Shaping a Minibinder for a Putative Acyltransferase

A tyrosine in a surface loop offered a binder two things at once: a ring to lean against and a backbone open to hydrogen bonding. It belonged to our target, a putative acyltransferase from Pseudonocardiaceae, possibly just one domain of that protein. Every structure and outcome here was computed, and none was confirmed by experiment.

The target's sequence: MPVWTADTENAVRRALGEVTYAEPGREHLGLPYITAYQLAIKVRRIDPSVAPELEVGGEGIGQRQSLAQFLARELSQRIKRDETYFVEGAQLSSAAMTVMTFRHPDGRVISNSLISAGYDTSMFRLREK

The starting minibinder, of 63 residues: MRKLRPKGKVYRDEDGLPVFSVAYVDPDEPFDENSPETVTFTFKDDNLDYLRFVARLFGLYVR

Predicted complex (target, then binder):
Amino acid sequence: MPVWTADTENAVRRALGEVTYAEPGREHLGLPYITAYQLAIKVRRIDPSVAPELEVGGEGIGQRQSLAQFLARELSQRIKRDETYFVEGAQLSSAAMTVMTFRHPDGRVISNSLISAGYDTSMFRLREK
Amino acid sequence: MRKLRPKGKVYRDEDGLPVFSVAYVDPDEPFDENSPETVTFTFKDDNLDYLRFVARLFGLYVR
Repeated sequence: MPVWTADTENAVRRALGEVTYAEPGREHLGLPYITAYQLAIKVRRIDPSVAPELEVGGEGIGQRQSLAQFLARELSQRIKRDETYFVEGAQLSSAAMTVMTFRHPDGRVISNSLISAGYDTSMFRLREK
Repeated sequence: MRKLRPKGKVYRDEDGLPVFSVAYVDPDEPFDENSPETVTFTFKDDNLDYLRFVARLFGLYVR
């Protein structure tokens, strides 16, 4: 049973801190967002002790809790209750997307179902102020 | 400190459907599809303006 700890927050801060601007001159728009799945991959690498019982995510998304789902849910709750939280969120509507796929590092292609849980459509970035 | 930048483009597939693909890359290294953090996202939709909006979430301006 995963628990959100200070180590979890530190791993998230470090993971999002690896992302930088796509190009010069766009800094006023803020940092790029990344998906919960990208975040989970980074968190697993940065601190393997964070929720070690959870798989990163992938096939069967929405049937078992994954690290991506855990991070997305916990971050969304913290963002909602604290408007100054160090992470900002955004969401792509799965109803407005025909196809979203991503290639897992092990070679699998994973598609986000239009009717699956919205954690694959949750996106996060460091808050810069 | 490791820094990753999104790199992406919009193009049309074999059927003419608009596609936006994006990956995060280290500017000091060649793209490595075998890296554990090499995740390429592909978004397909017939509404090109929507794909441009999606690209902007990744910090990209595409035509």

That tyrosine was the target's Tyr33, and the binder's helix lay against it. The binder's opening residues ran along the target from Gly17 to Ala22, while its third strand paired with the target's strand around Thr101. Each trial mutated the best binder so far, which I will call the reference.

The first trial changed Leu4 to Asn in the opening loop and Phe53 to Ser in the helix, and gave about the same predicted affinity. Leu4 had made backbone hydrogen bonds with the target's Glu18 and Thr20, while Phe53 only grazed its Leu92. The variant had no reliable pose to interpret, and the reference stayed.

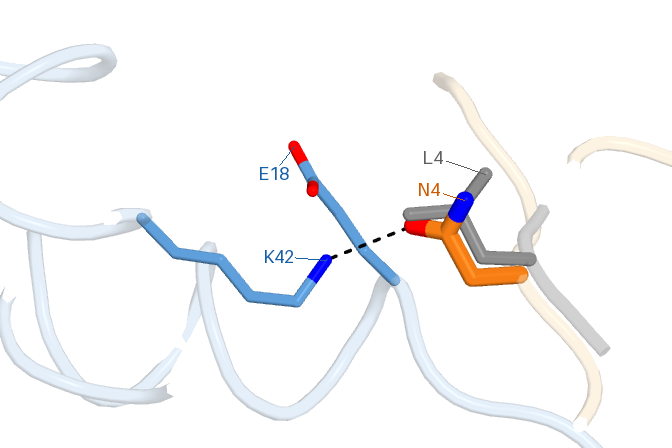
Leu4 to Asn near the target's Glu18 and Lys42, with the old side chain gray, the new one orange and target residues blue. Only one of the repeated predictions is pictured each time, with dashes for its possible hydrogen bonds; the text follows the consensus of the predictions, so the two can differ.

Arg5 to Val, in the first strand, weakened the modelled association. The arginine had rested on the target's Thr20 and hydrogen-bonded to the backbone of Tyr21. Valine is short and nonpolar, but its placement was too uncertain to show what went wrong.

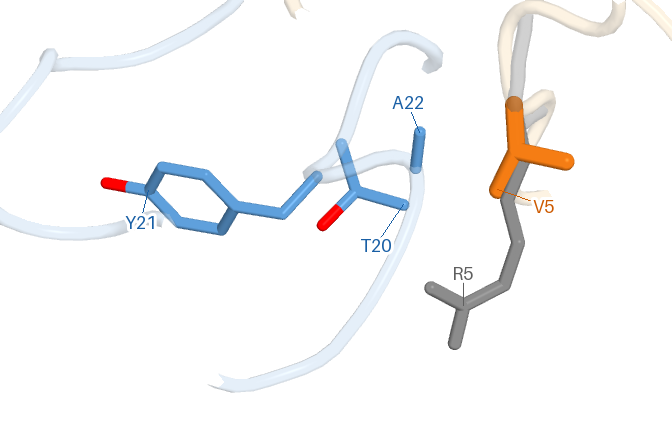
Arg5 to Val beside the target's Thr20, Tyr21 and Ala22.

With Pro6 to Arg and Tyr50 to Arg, predicted binding was weaker. The first-strand proline had touched the target's Ala22 and Pro32, and the helix tyrosine its Ala96. Long, charged side chains may have suited those nonpolar contacts poorly, but no dependable pose emerged and neither mutation could be singled out.

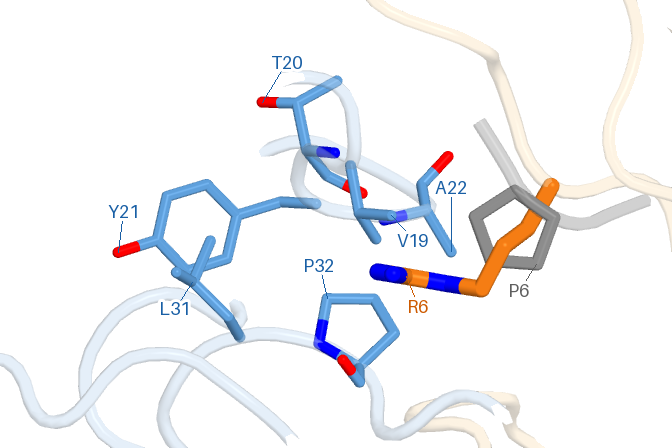
Pro6 to Arg, laid onto the earlier pose, near the target's Ala22 and Pro32.

Leu4 to Arg appeared to compromise binding in the model. Leucine's bonds to the target's Glu18 and Thr20 came from its backbone, which arginine shares. With the variant's pose unresolved, the contacts offered no explanation.

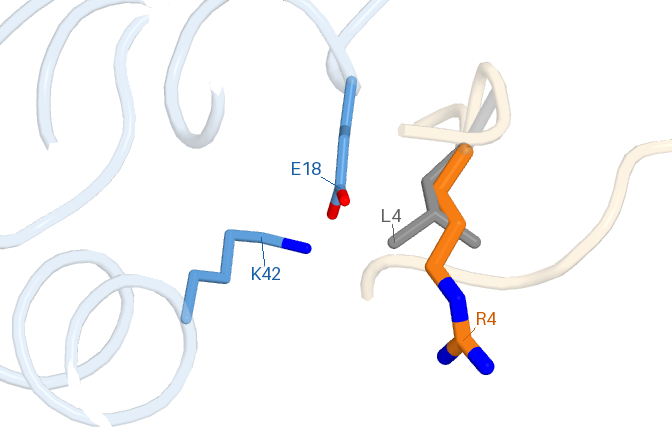
Leu4 to Arg, laid onto the earlier pose, near the target's Glu18 and Lys42.

Tyr61 to Glu, in the loop after the helix, brought a gain in predicted affinity. Tyrosine had simply leaned on the target's Arg26. Glutamate formed a salt bridge with it, hydrogen-bonded to His28 and touched Leu29, so complementary charge was the likely benefit. This became the reference.

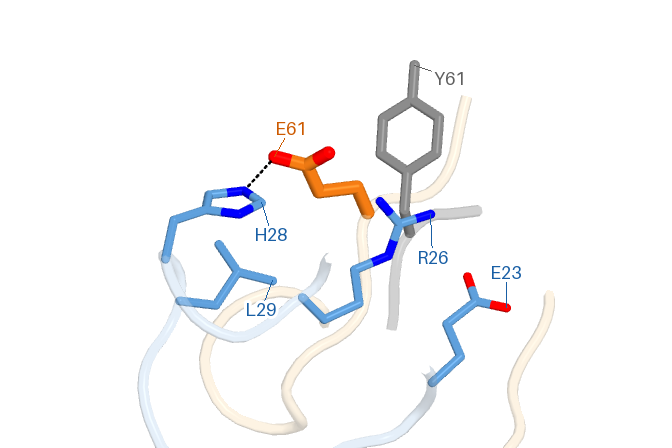
Tyr61 to Glu with the target's Arg26, His28 and Leu29.

Arg5 to Ser with Tyr24 to Leu left the computed association about where it was. Serine still touched the target's Thr20 and Ala22 but dropped the bond to Tyr21. In the second strand, leucine held on to the target's Ile34 while giving up Gln38 and a hydrogen bond to the Tyr33 backbone. Neither bond seemed essential, but the pair was not kept.

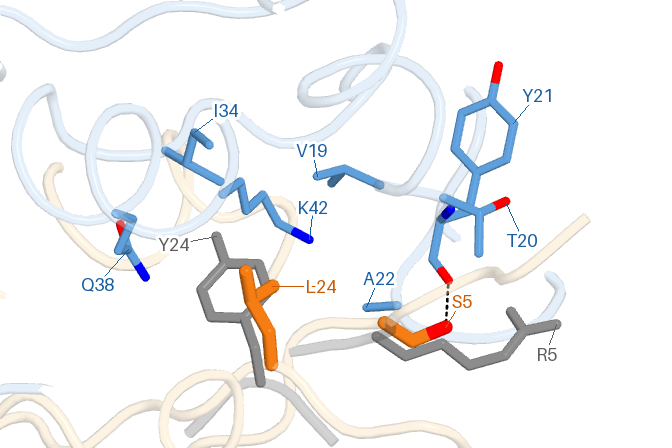
Arg5 to Ser and Tyr24 to Leu near the target's Thr20, Ala22, Ile34 and Gln38.

After Arg5 to Ile, binding was expected to be weaker. Isoleucine retained the target's Thr20 but lost Ala22 and the bond to Tyr21. Since serine had been tolerated without that bond, the trouble was perhaps a greasy, branched side chain.

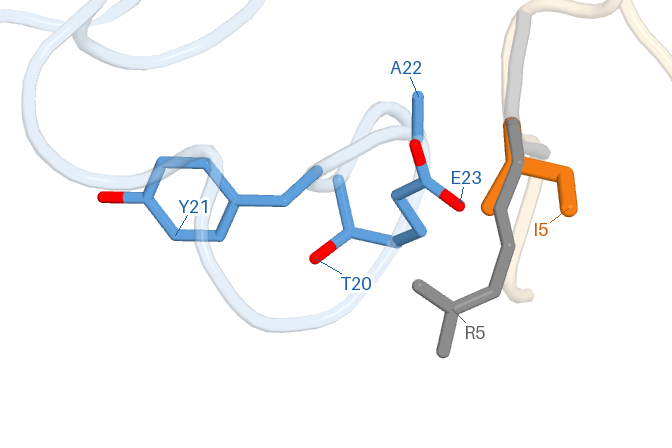
Arg5 to Ile alongside the target's Thr20, Tyr21 and Ala22.

Arg5 to Phe appeared to damage modelled binding severely. No trustworthy pose remained to compare with arginine's hold on the target from Thr20 to Ala22. Valine, isoleucine and phenylalanine together suggested that this position disfavored hydrophobic residues.

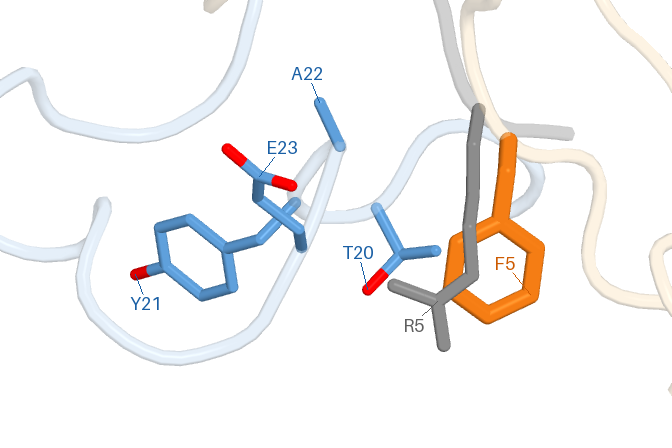
Arg5 to Phe by the target's Thr20, Tyr21 and Ala22.

Phe41 to Ile, in the third strand, produced a large gain in predicted affinity. The ring had lain against the target's Thr35, Gln38 and Phe102, whereas isoleucine settled on Met97 and Met100. A smaller side chain that favors strands plausibly let the binder seat better against these flexible, nonpolar methionines. It was carried forward.

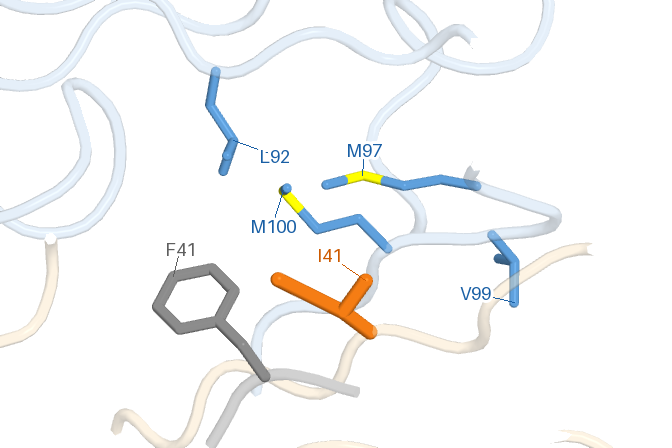
Phe41 to Ile, with the old binder laid onto the new pose, near the target's Met97 and Met100.

Met1 to His with Tyr24 to Phe strengthened the computed association. At the chain's tip, methionine had touched the target's Glu18, and histidine found no lasting partner. Phenylalanine kept the target's Val19 and Ile34, exchanging Gln38 and the Tyr33 bond for Pro32. That nonpolar patch may have suited a plain ring, though credit could not be divided. Both entered the reference.

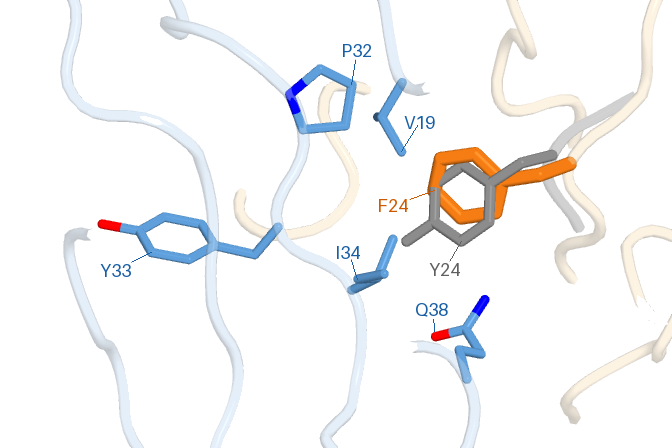
Tyr24 to Phe among the target's Val19, Pro32 and Ile34.

Predicted binding after Arg5 to Gln was much the same. Glutamine touched only the target's Ala22, letting go of Thr20 and Tyr21. As with serine, a polar residue seemed acceptable despite fewer contacts. Arginine stayed.

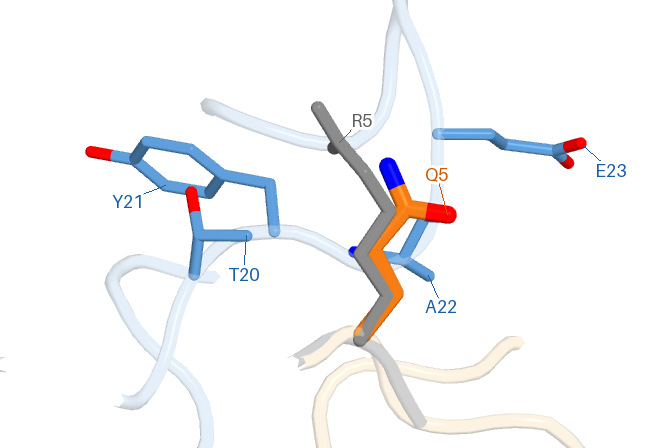
Arg5 to Gln next to the target's Thr20, Tyr21 and Ala22.

Asn47 to Gln with Phe58 to Tyr appeared to boost binding in the model. The loop asparagine had lacked a steady partner, and glutamine reached the target's Ala96. In the helix, tyrosine preserved the contact with the target's Met123 and added a hydrogen bond to Gln38. The pose also shifted, bringing the binder's Asn34 and Glu37 into hydrogen bonds with the target's Arg103. Any of these might have helped, and both mutations were kept.

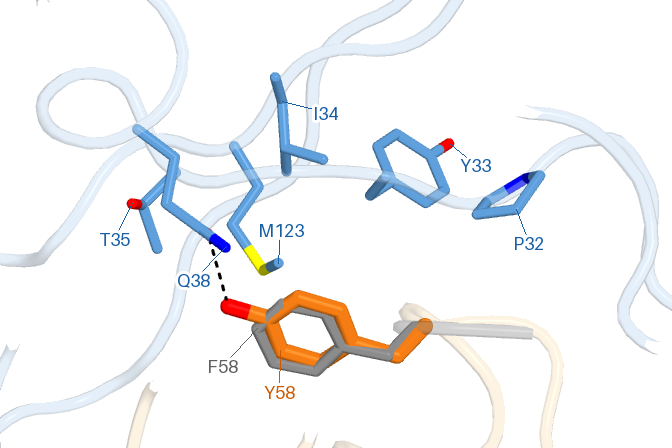
Phe58 to Tyr with the target's Gln38 and Met123.

Tyr50 to Phe with Tyr58 to Phe gave a loss in predicted affinity. The helix rings still met the target's Ala96 and Met123, respectively, but their hydrogen bonds to the Ser93 backbone and to Gln38 were gone. At least one hydroxyl apparently mattered.

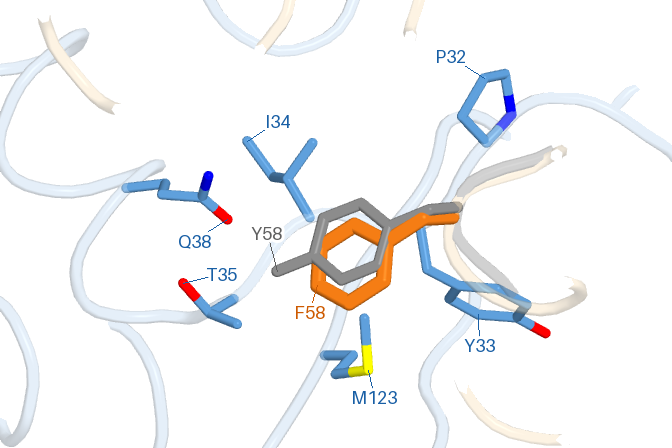
Tyr58 to Phe near the target's Thr35, Gln38 and Met123.

Phe43 to Tyr with Gly59 to Leu greatly weakened the modelled association. The third-strand ring kept the target's Met97 and added Ala96. Just past the helix, glycine had skimmed the target's Ala22, Leu29 and Pro32, and leucine brushed only Ala22. These changes hardly explained so large a drop, although glycine allows backbone turns that leucine resists.

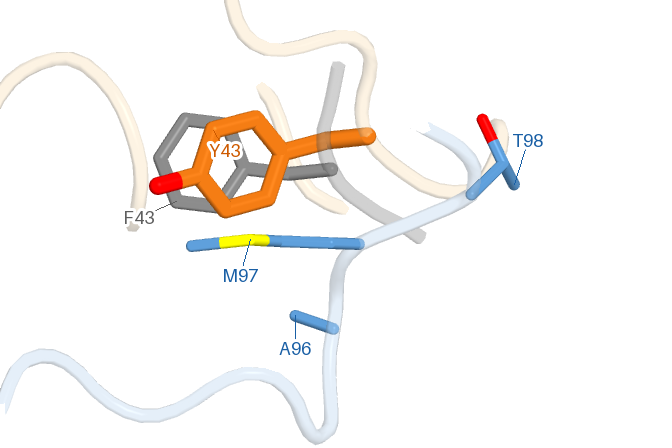
Phe43 to Tyr beside the target's Ala96 and Met97.

With Pro36 to Trp and Leu57 to Gln, binding was predicted to be far weaker. The loop proline had scarcely reached the target's Arg103, while tryptophan lay against Ile41, Arg103 and Pro105. But in the helix, glutamine lost leucine's backbone bond to the target's Tyr33 and its close fit with Tyr33, Ala90 and Met123. A polar amide in that nonpolar spot was a plausible cause, though it was not tested alone.

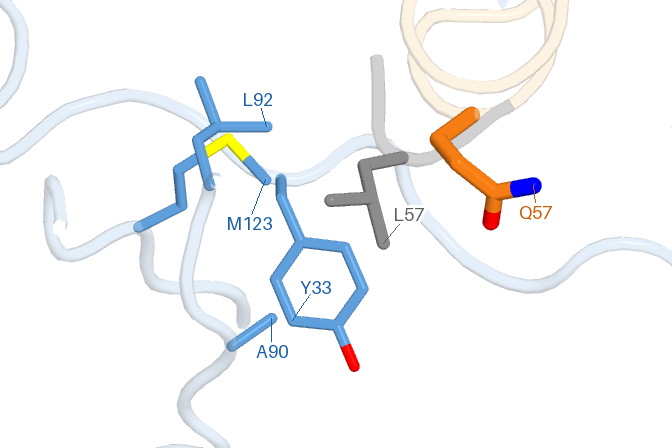
Leu57 to Gln near the target's Tyr33, Ala90 and Met123.

Tyr58 to Glu appeared to undermine computed binding badly. Tyrosine had both bonded to the target's Gln38 and covered Met123. The variant could not be placed reliably, so I could only infer that a charge was a poor substitute for a ring there.

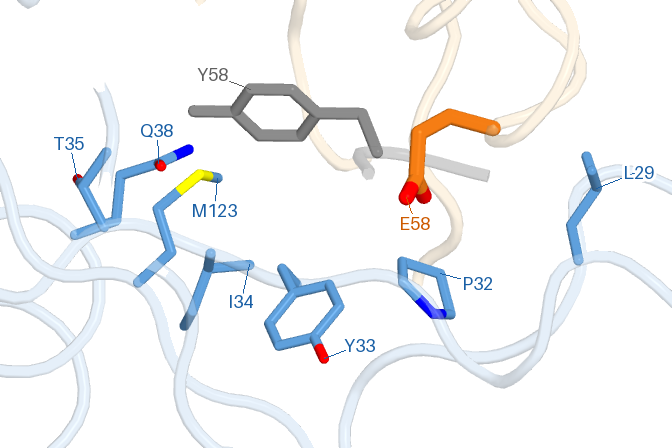
Tyr58 to Glu, laid onto the earlier pose, near the target's Gln38 and Met123.

Val39 to Pro with Lys44 to Glu caused a large loss in predicted affinity. The third-strand valine had rested on the target's Gln38 and Phe102, and the loop lysine had hydrogen-bonded to the backbone of Ala95 and Ala96. Proline disrupts strands and glutamate reverses the charge, so either could have been responsible, and no clear pose settled the matter.

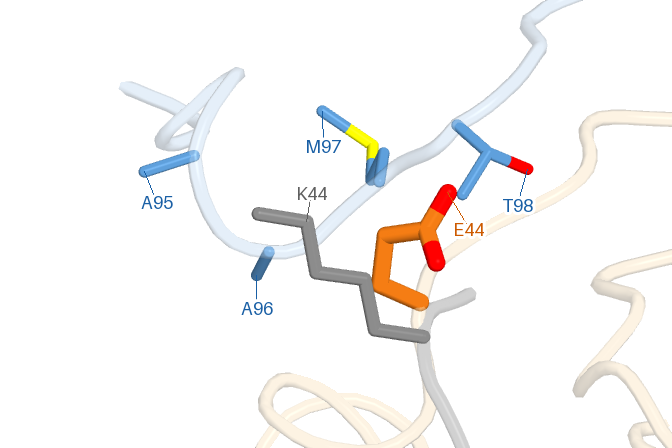
Lys44 to Glu, laid onto the earlier pose, near the target's Ala95 and Ala96.

Tyr50 to Phe, on its own, sharply weakened the modelled association. The bond to the target's Ser93 backbone vanished along with the Ala96 contact, and the binder's opening residues rearranged. This pointed to the hydroxyl as an anchor. Why the earlier double mutant had suffered less was unclear, and the value of the binder's Tyr58 hydroxyl remained open.

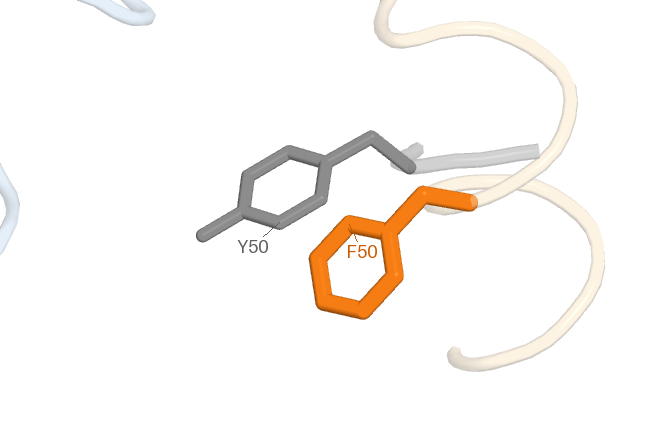
Tyr50 to Phe, with the old binder laid onto the new pose and no target residue near enough to draw.

After Pro36 to Gln and Leu60 to Trp, expected binding was much weaker. Both loop residues had been at the fringe, proline by the target's Arg103 and leucine by Ala22 and Leu29. Lost rigidity or added bulk might have mattered, but without a credible pose the contacts could not say.

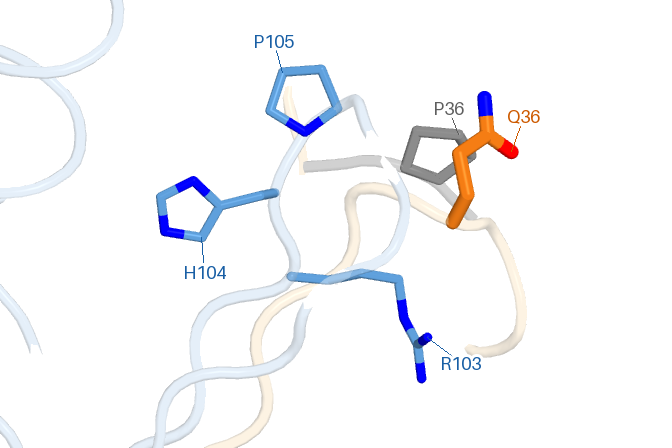
Pro36 to Gln, laid onto the earlier pose, near the target's Arg103, His104 and Pro105.

The best design therefore carried Met1 to His, Tyr24 to Phe, Phe41 to Ile, Asn47 to Gln, Phe58 to Tyr and Tyr61 to Glu. It was predicted to bind far better than the start, with a confidently modelled interface.

Its sequence: HRKLRPKGKVYRDEDGLPVFSVAFVDPDEPFDENSPETVTITFKDDQLDYLRFVARLYGLEVR

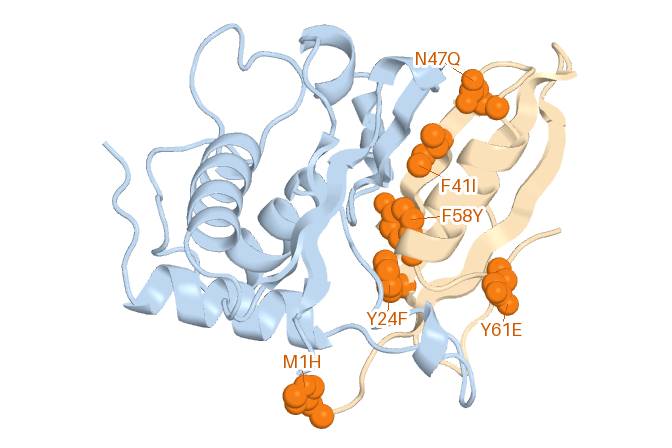
The final complex, with the target pale blue, the binder pale orange and side chains that differ from the start as orange spheres.

So what did this target want? The predictions favored backbone pairing along two stretches, the target's Glu18 to Thr20 and its Ala96 to Arg103. On that framework, they favored isoleucine at binder position 41 against the target's Met97 and Met100, glutamate at 61 facing its Arg26, and tyrosine at 50 bonding to its Ser93 backbone. With less certainty, they favored phenylalanine at 24 by the target's Val19, Pro32 and Ile34, leucine at 57 against its Tyr33, and an aromatic ring at 58 over its Met123.

They favored keeping binder position 5 polar, and disfavored hydrophobic residues there, arginine at 4, glutamate at 58 and removal of the hydroxyl at 50. From paired mutations only, they also cautioned against proline in the pairing strand, replacing Pro36 and adding bulk just after the helix.